Q: The target is a SnoaL-like domain-containing protein from Actinomycetes, and the site lies mostly on strands that mix greasy and charged side chains. How can a helical minibinder cover the former while accommodating the latter?

The target sequence is: MWTKQRFLEFVKTLNSQDWEELAAQFMAEELLVHTPGDGKLVGRRNFLDLFFIPMHNGVEEYFHPKTLVLDEPWLFVEAVLEYRCVRDHPTFPVQALNAGTTLWVDYFFLYGFTGDRIASLKAVRYDGRLTDTPAGITPGLGSRLPSTITEG

The starting binder is: MMTNQEAAERLFDALDEAKSLEEFEKATDKILKEGEESTDDEEIIKKQYYIASHFLRFARKHFNK

Here is the predicted structure of the unmutated complex.
Amino acid sequence: MWTKQRFLEFVKTLNSQDWEELAAQFMAEELLVHTPGDGKLVGRRNFLDLFFIPMHNGVEEYFHPKTLVLDEPWLFVEAVLEYRCVRDHPTFPVQALNAGTTLWVDYFFLYGFTGDRIASLKAVRYDGRLTDTPAGITPGLGSRLPSTITEG
Amino acid sequence: MMTNQEAAERLFDALDEAKSLEEFEKATDKILKEGEESTDDEEIIKKQYYIASHFLRFARKHFNK
């Protein structure tokens, strides 16, 4: 059974950039994923191999939840995703990214749960906003910029 | 009865298919009317409108560029 606390544990694991651990701990083996413009992916292994790991080649991701609407077995999330590019990624799904930039993207997510696992994930986004990544950012420490979280 | 999960999924699909804000707003109105017709439970209807309000806010950003 999912709680807001369990979702925040998922976010903390995501923000540590450990994609295999994130999937192993929080995702169902037969995960269904719909991403904007990228179609459907079936299976946790397919999601990791075909989408999630490749998109992070040279790119760190930090998930900043803003609104949580939990109604087990589903969760609606509004979030800002921070993508720090540390090595050029010309085929990044949202847009090409160059080392030294950070892309900020507003997302809605719809999670469906089975037991303690995410069984389905749908996402929509709109255009991102690029900024320079400040010098001296330590990889893996998470966002230096505060986000506003609605604790609903 | 249209569940809150079904309403959210239909709103997501409508947003993904819409070519304009007006098209999404029309689809949202249809989904909400179908939800209202599917139940007398005011709390379910209120939650569906609440969910739709988040999708509409997102759509306004999406199509406003």
């Amino acid at each position: 059974m999912w709680t807001k606390q369990r979702f925040l544990e998922f976010v903390k694991t995501l923000n540590s950039q450990d994609w295999e651990e994130l999937a192993a701990q929080f995702m169902a083996e037969e995960l269904l994923v719909h991403t904007p413009g990228d179609g459907k992916l079936v299976g946790r292994r397919n999601f990791l191999d075909l989408f999630f790991i490749p998109m992070h080649n040279g790119v760190e991701e930090y998930f900043h939840p803003k609104t949580l609407v939990l109604d087990e077995p589903w969760l609606f999330v509004e979030a800002v995703l921070e993508y720090r590019c540390v090595r050029d990624h010309p085929t990044f799904p949202v847009q090409a990214l160059n080392a030294g930039t950070t892309l900020w993207v507003d997302y809605f997510f719809l999670y469906g749960f089975t037991g303690d696992r995410i069984a389905s994930l749908k996402a929509v986004r709109y255009d991102g906003r690029l900024t320079d990544t400040p010098a001296g950012i330590t990889p893996g420490l998470g966002s230096r910029l505060p986000s506003t979280i609605t604790e609903g | 009865m249209m569940t809150n999960q079904e309403a959210a999924e239909r709103l997501f699909d409508a947003l993904d298919e819409a070519k304009s804000l007006e098209e999404f707003e029309k689809a949202t109105d249809k989904i909400l009317k179908e939800g209202e017709e599917s139940t007398d439970d005011e709390e379910i209807i209120k939650k569906q409108y609440y969910i739709a309000s988040h999708f509409l806010r997102f759509a306004r950003k999406h199509f406003n560029k």

A: It has to match both shape and polarity, since burying a charge without a partner is costly. All structures and binding effects here are computed, not measured.

Q: What does F55M do, in the binder's third helix?

A: It is expected to help. The starting binder has no reliable placement, whereas M55 settles against the target's F76 and F108. A flexible chain probably fits there more easily than a rigid ring. This becomes the working design.

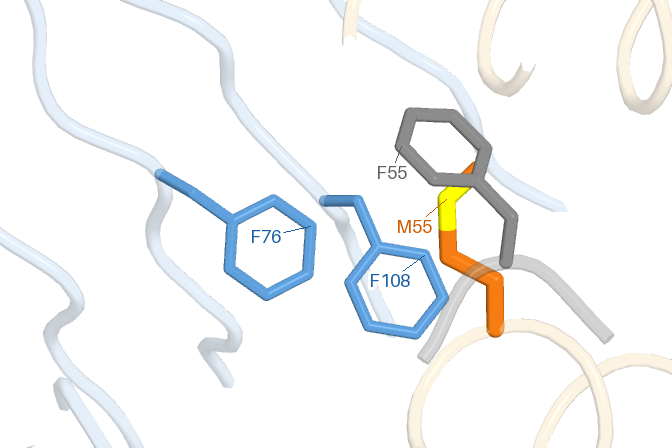
F55M beside F76 and F108, with the old side chain gray, the new one orange and target residues blue. The close-ups each come from a single predicted structure, whose polar contacts are dashed; the discussion ignores those that don't recur across predictions.

Q: And F12Q, in the first helix?

A: The calculation strongly disfavors it. F12 lies in a largely hydrophobic patch formed by the target's F76, F108, F109, L110, K122, A123 and V124. With glutamine the binder's position becomes uncertain, suggesting that a polar amide cannot replace the ring.

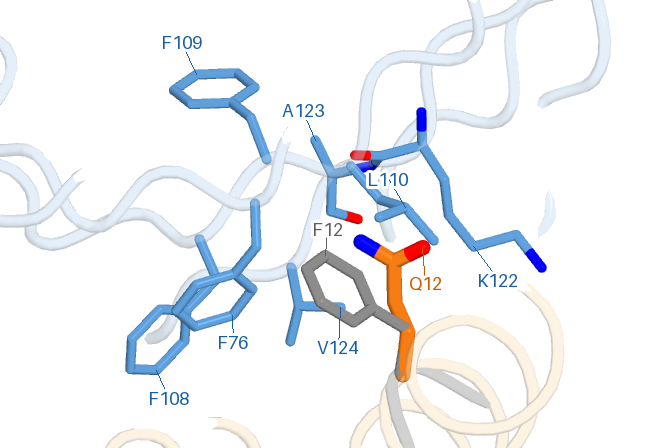
F12Q laid onto the earlier pose, near target F76, F108, L110 and V124.

Q: How does H54Y fare?

A: It is a much poorer predicted binder. In the third helix, H54 touches the target's T67 and F76 and hydrogen-bonds to E78. The tyrosine candidate has no dependable pose, perhaps because the longer ring cannot fit the same way.

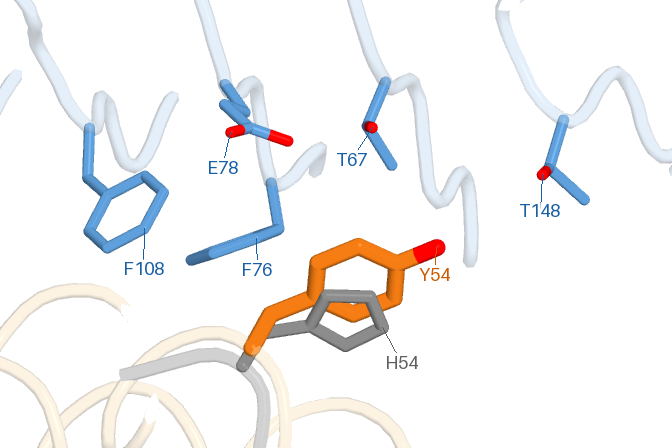
H54Y among target T67, F76, E78 and F108.

Q: What about F12A?

A: The modelled interface deteriorates sharply, and no clear docking remains. Alanine is nonpolar but cannot fill the space left by the ring, so size appears to matter too.

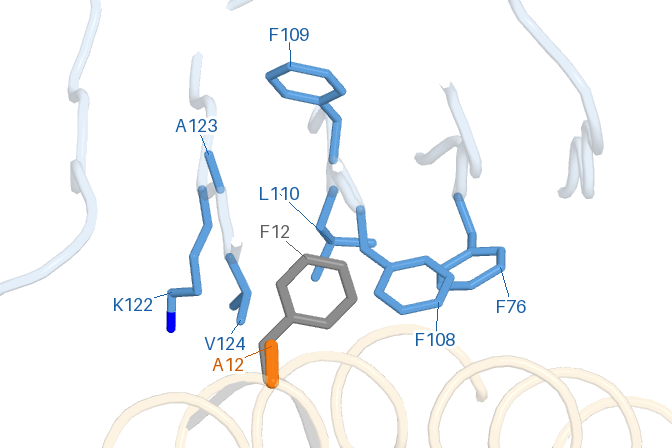
F12A laid onto the earlier pose, facing target F76, F108, L110 and V124.

Q: What comes of K47I+H54R+R57P, all in the third helix?

A: The combination is expected to hurt badly. K47 rests on the target's V69, D71 and W74, H54 bonds to E78, and R57 forms a salt bridge with E78. The candidate cannot be placed reliably. Proline may disrupt the helix, but the substitutions cannot be judged separately.

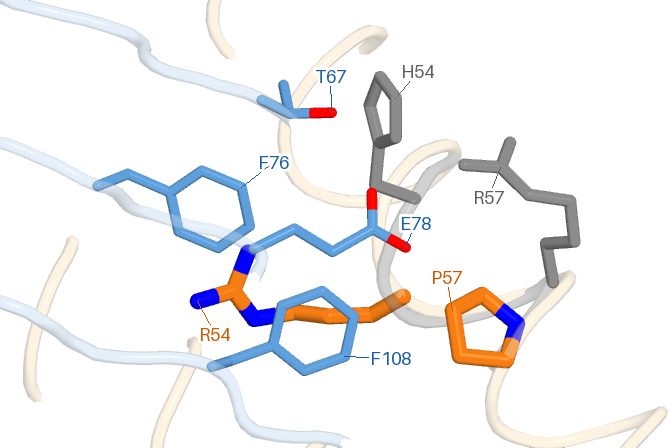
H54R and R57P laid onto the earlier pose, near target T67, F76, E78 and F108.

Q: And F12A+Y50W+K61Y?

A: This is strongly disfavored by the calculation, with no settled pose. Besides removing F12, it alters the third helix where Y50 meets the target's V69 and G152 and K61 pairs with D106. F12A is very damaging alone, so little can be inferred about the others.

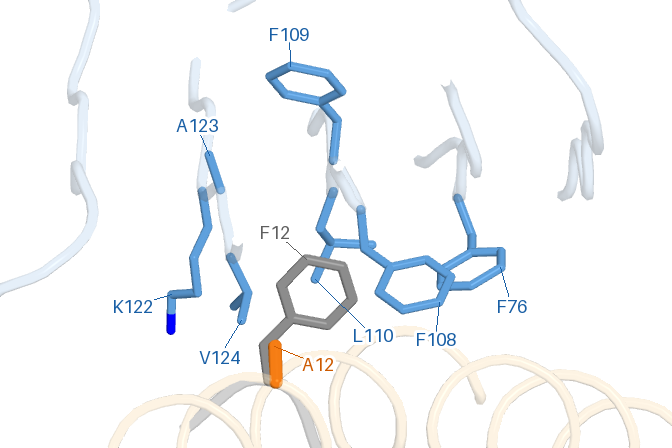
F12A laid onto the earlier pose, with target F108, L110, K122 and V124.

Q: What happens with M55W?

A: It is a poorer predicted binder. Methionine's packing on the target's F76 and F108 gives way to an uncertain pose. As with phenylalanine, an aromatic ring seems too bulky here.

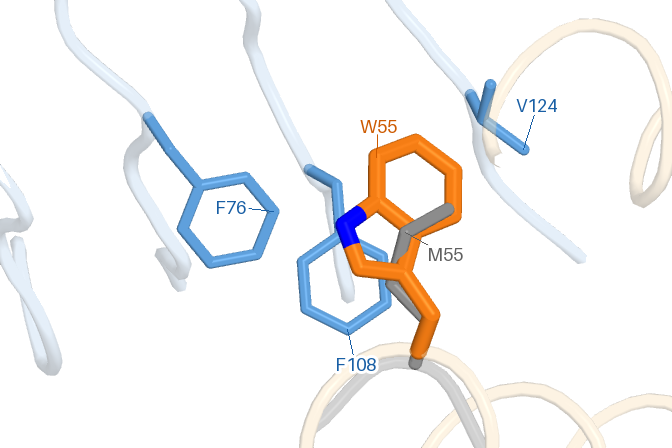
M55W laid onto the earlier pose, beside target F76, F108 and V124.

Q: What does L15A do, in the first helix?

A: The modelled interface improves greatly, and the substitution is carried forward. L15 touches the target's F108, V124 and Y126, with a backbone hydrogen bond to Y126. A15 touches only V124, and the binder's K61 loses its salt bridge to D106. These losses don't explain the gain, though a smaller residue may let the helix sit more comfortably.

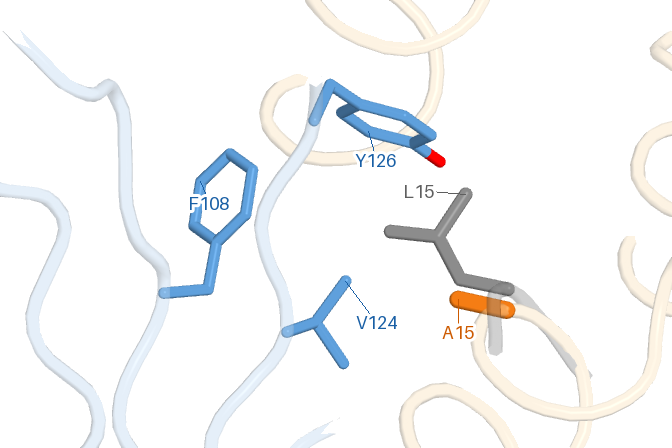
L15A next to target F108, V124 and Y126.

Q: How about F12A+D16K+K65E?

A: It is expected to hurt considerably. A12 merely grazes the target's L110, K122 and V124, and E65, at the binder's tip, loses lysine's salt bridge to D127. Where D16 brushes P36 and G37, K16 bonds to the T35 backbone and packs against P36 and V124. Other contacts shift, including a restored K61–D106 pair, but the gains apparently cannot offset the losses.

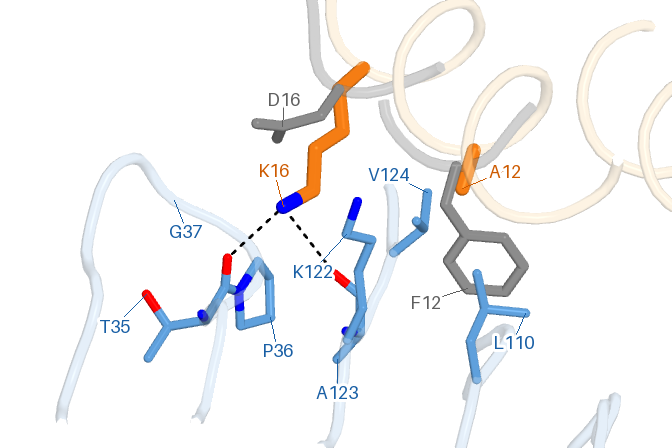
F12A and D16K with target T35, P36, L110, K122 and V124.

Q: What is the effect of K47A?

A: The modelled interface deteriorates markedly. Lysine lies against the target's V69 and W74, while alanine makes no lasting contact. The hydrocarbon portion of lysine probably supplies useful packing.

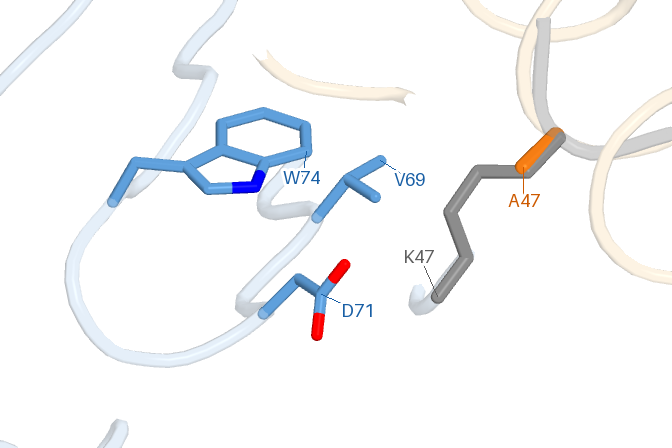
K47A near target V69, D71 and W74.

Q: And Q5E, early in the first helix?

A: The calculation disfavors it heavily. Both side chains pack against the target's W74, so the contacts offer no explanation. A negative charge may be unwelcome beside that ring.

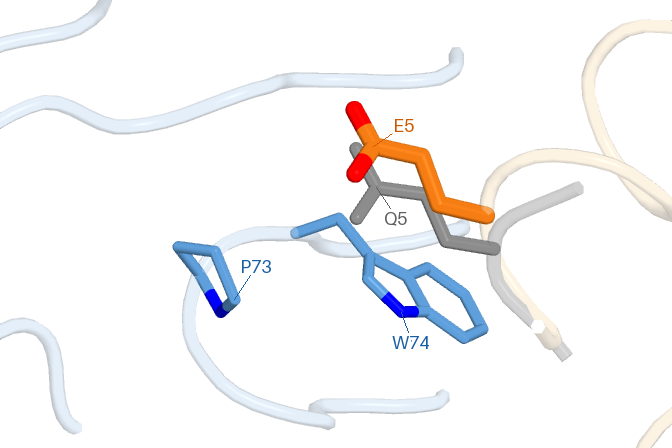
Q5E beside target P73 and W74.

Q: What does K47R do?

A: Predicted binding is essentially unchanged. Arginine keeps the packing on the target's V69 and W74, adding a salt bridge to D71 and a hydrogen bond to the G152 backbone. These bring no evident benefit, and the working design keeps lysine.

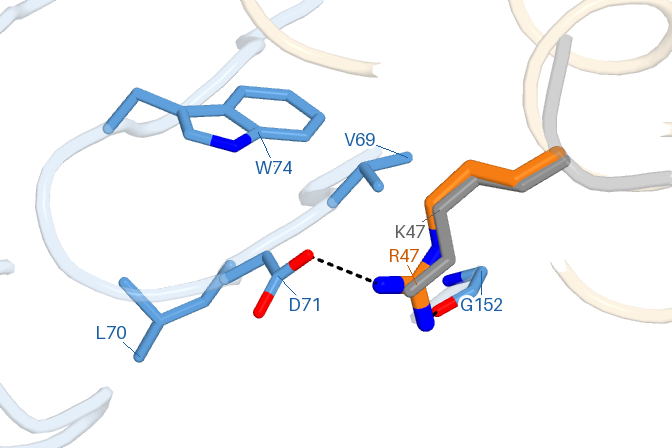
K47R with target V69, D71, W74 and G152.

Q: How does E9Y+D13S+H62D fare?

A: It is a far poorer predicted binder. In the first helix, Y9 keeps glutamate's contact with the target's L110 and adds K122, but S13 loses aspartate's salt bridge to K122. In the third, D62 still touches Y126 but brings a negative charge close to D127. Either electrostatic change could contribute.

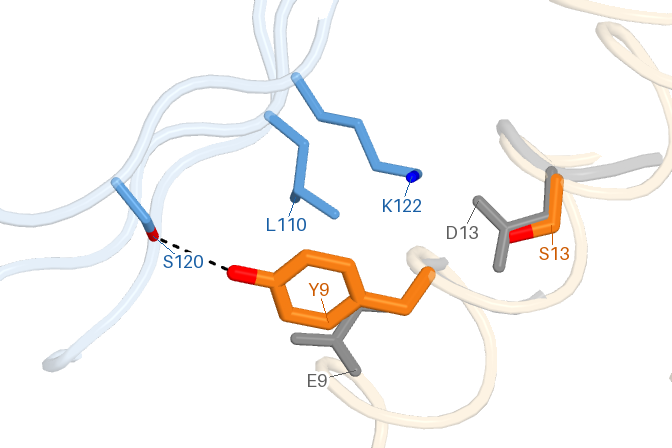
E9Y and D13S near target L110, S120 and K122.

Q: What about Y50F+M55L+F58Y, along the third helix?

A: The set is favored by the calculation and joins the working design. F50 adds the target's T67 to its contacts with V69 and G152. L55 keeps F108 but loses F76, and the binder's F12 loses A123. Y58 retains the ring's packing on E78, D106, F108 and Y126 while gaining hydrogen bonds to K66 and E78. Its hydroxyl plausibly suits those charged neighbors, but no single substitution can be credited.

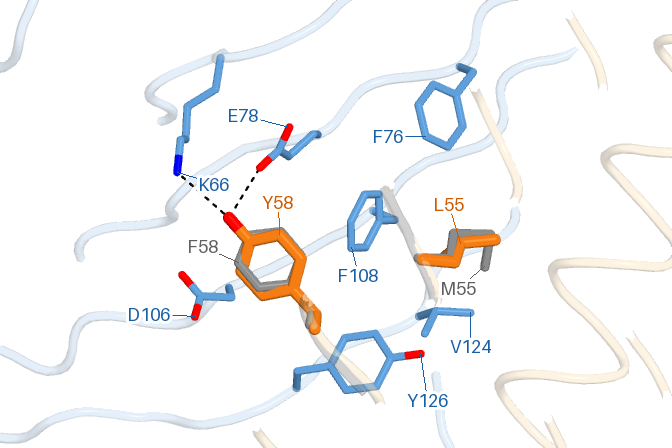
F58Y and M55L among target K66, E78, D106, F108 and Y126.

Q: And E9K+D13V+A59E?

A: The modelled interface deteriorates severely, leaving no trustworthy pose. Beforehand, E9 touches the target's L110, D13 pairs with K122, and A59 in the third helix meets Y126. Losing the salt bridge, adding positive charge near K122 or crowding Y126 could each play a part.

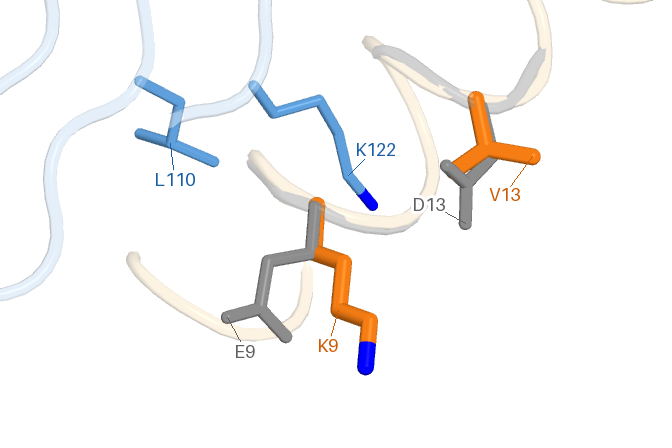
E9K and D13V laid onto the earlier pose, near target L110 and K122.

Q: What does K47R do in this working design?

A: The calculation is again about neutral. Here lysine already pairs with the target's D71 and touches V69 and W74. Arginine keeps D71 and V69 but loses W74. Either long, positive side chain seems adequate, and lysine stays.

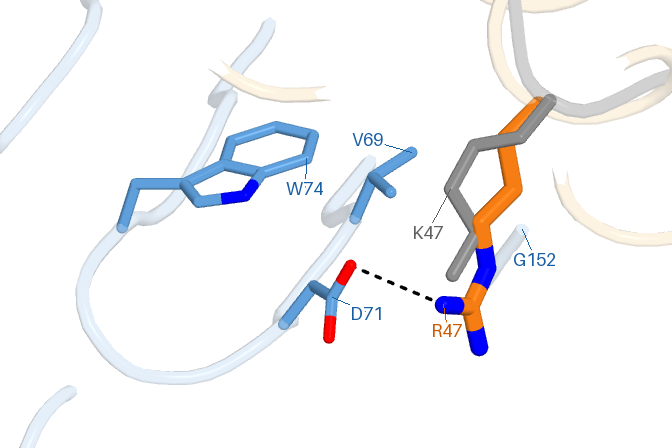
K47R alongside target V69, D71, W74 and G152.

Q: Which design is best overall?

A: The one carrying L15A+Y50F+F55L+F58Y relative to the start. It is a far better predicted binder, with a confidently modelled interface.

Its sequence is: MMTNQEAAERLFDAADEAKSLEEFEKATDKILKEGEESTDDEEIIKKQYFIASHLLRYARKHFNK

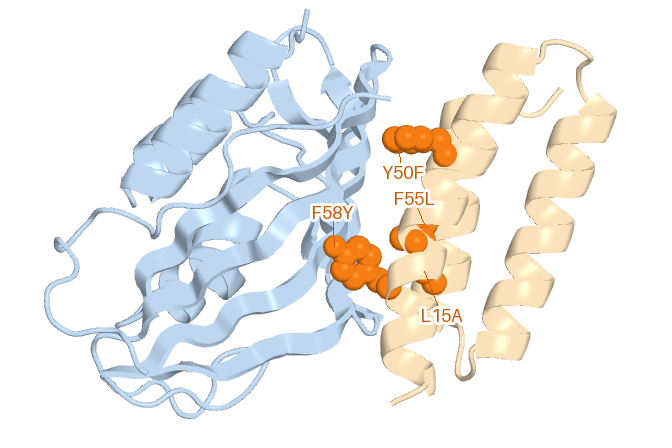
The final complex, with the target pale blue, the binder pale orange and side chains that differ from the start as orange spheres.

Q: What does this target want from a binder?

A: The predictions favor phenylalanine at binder position 12, filling the patch around the target's F76, F108 and L110, with small alanine at 15 and a nonaromatic hydrophobic residue at 55. They favor a long, positive side chain at 47 beside V69 and D71, neutral glutamine at 5 against W74, and histidine over tyrosine at 54.

F50 and Y58 are supported only as part of a combination. The binder's D13, R57 and K65 pair with the target's K122, E78 and D127, though none is tested alone. The calculations argue against shrinking 12 or 47, putting a ring at 55 or an acid at 5, and, more tentatively, placing like charges near K122 or D127.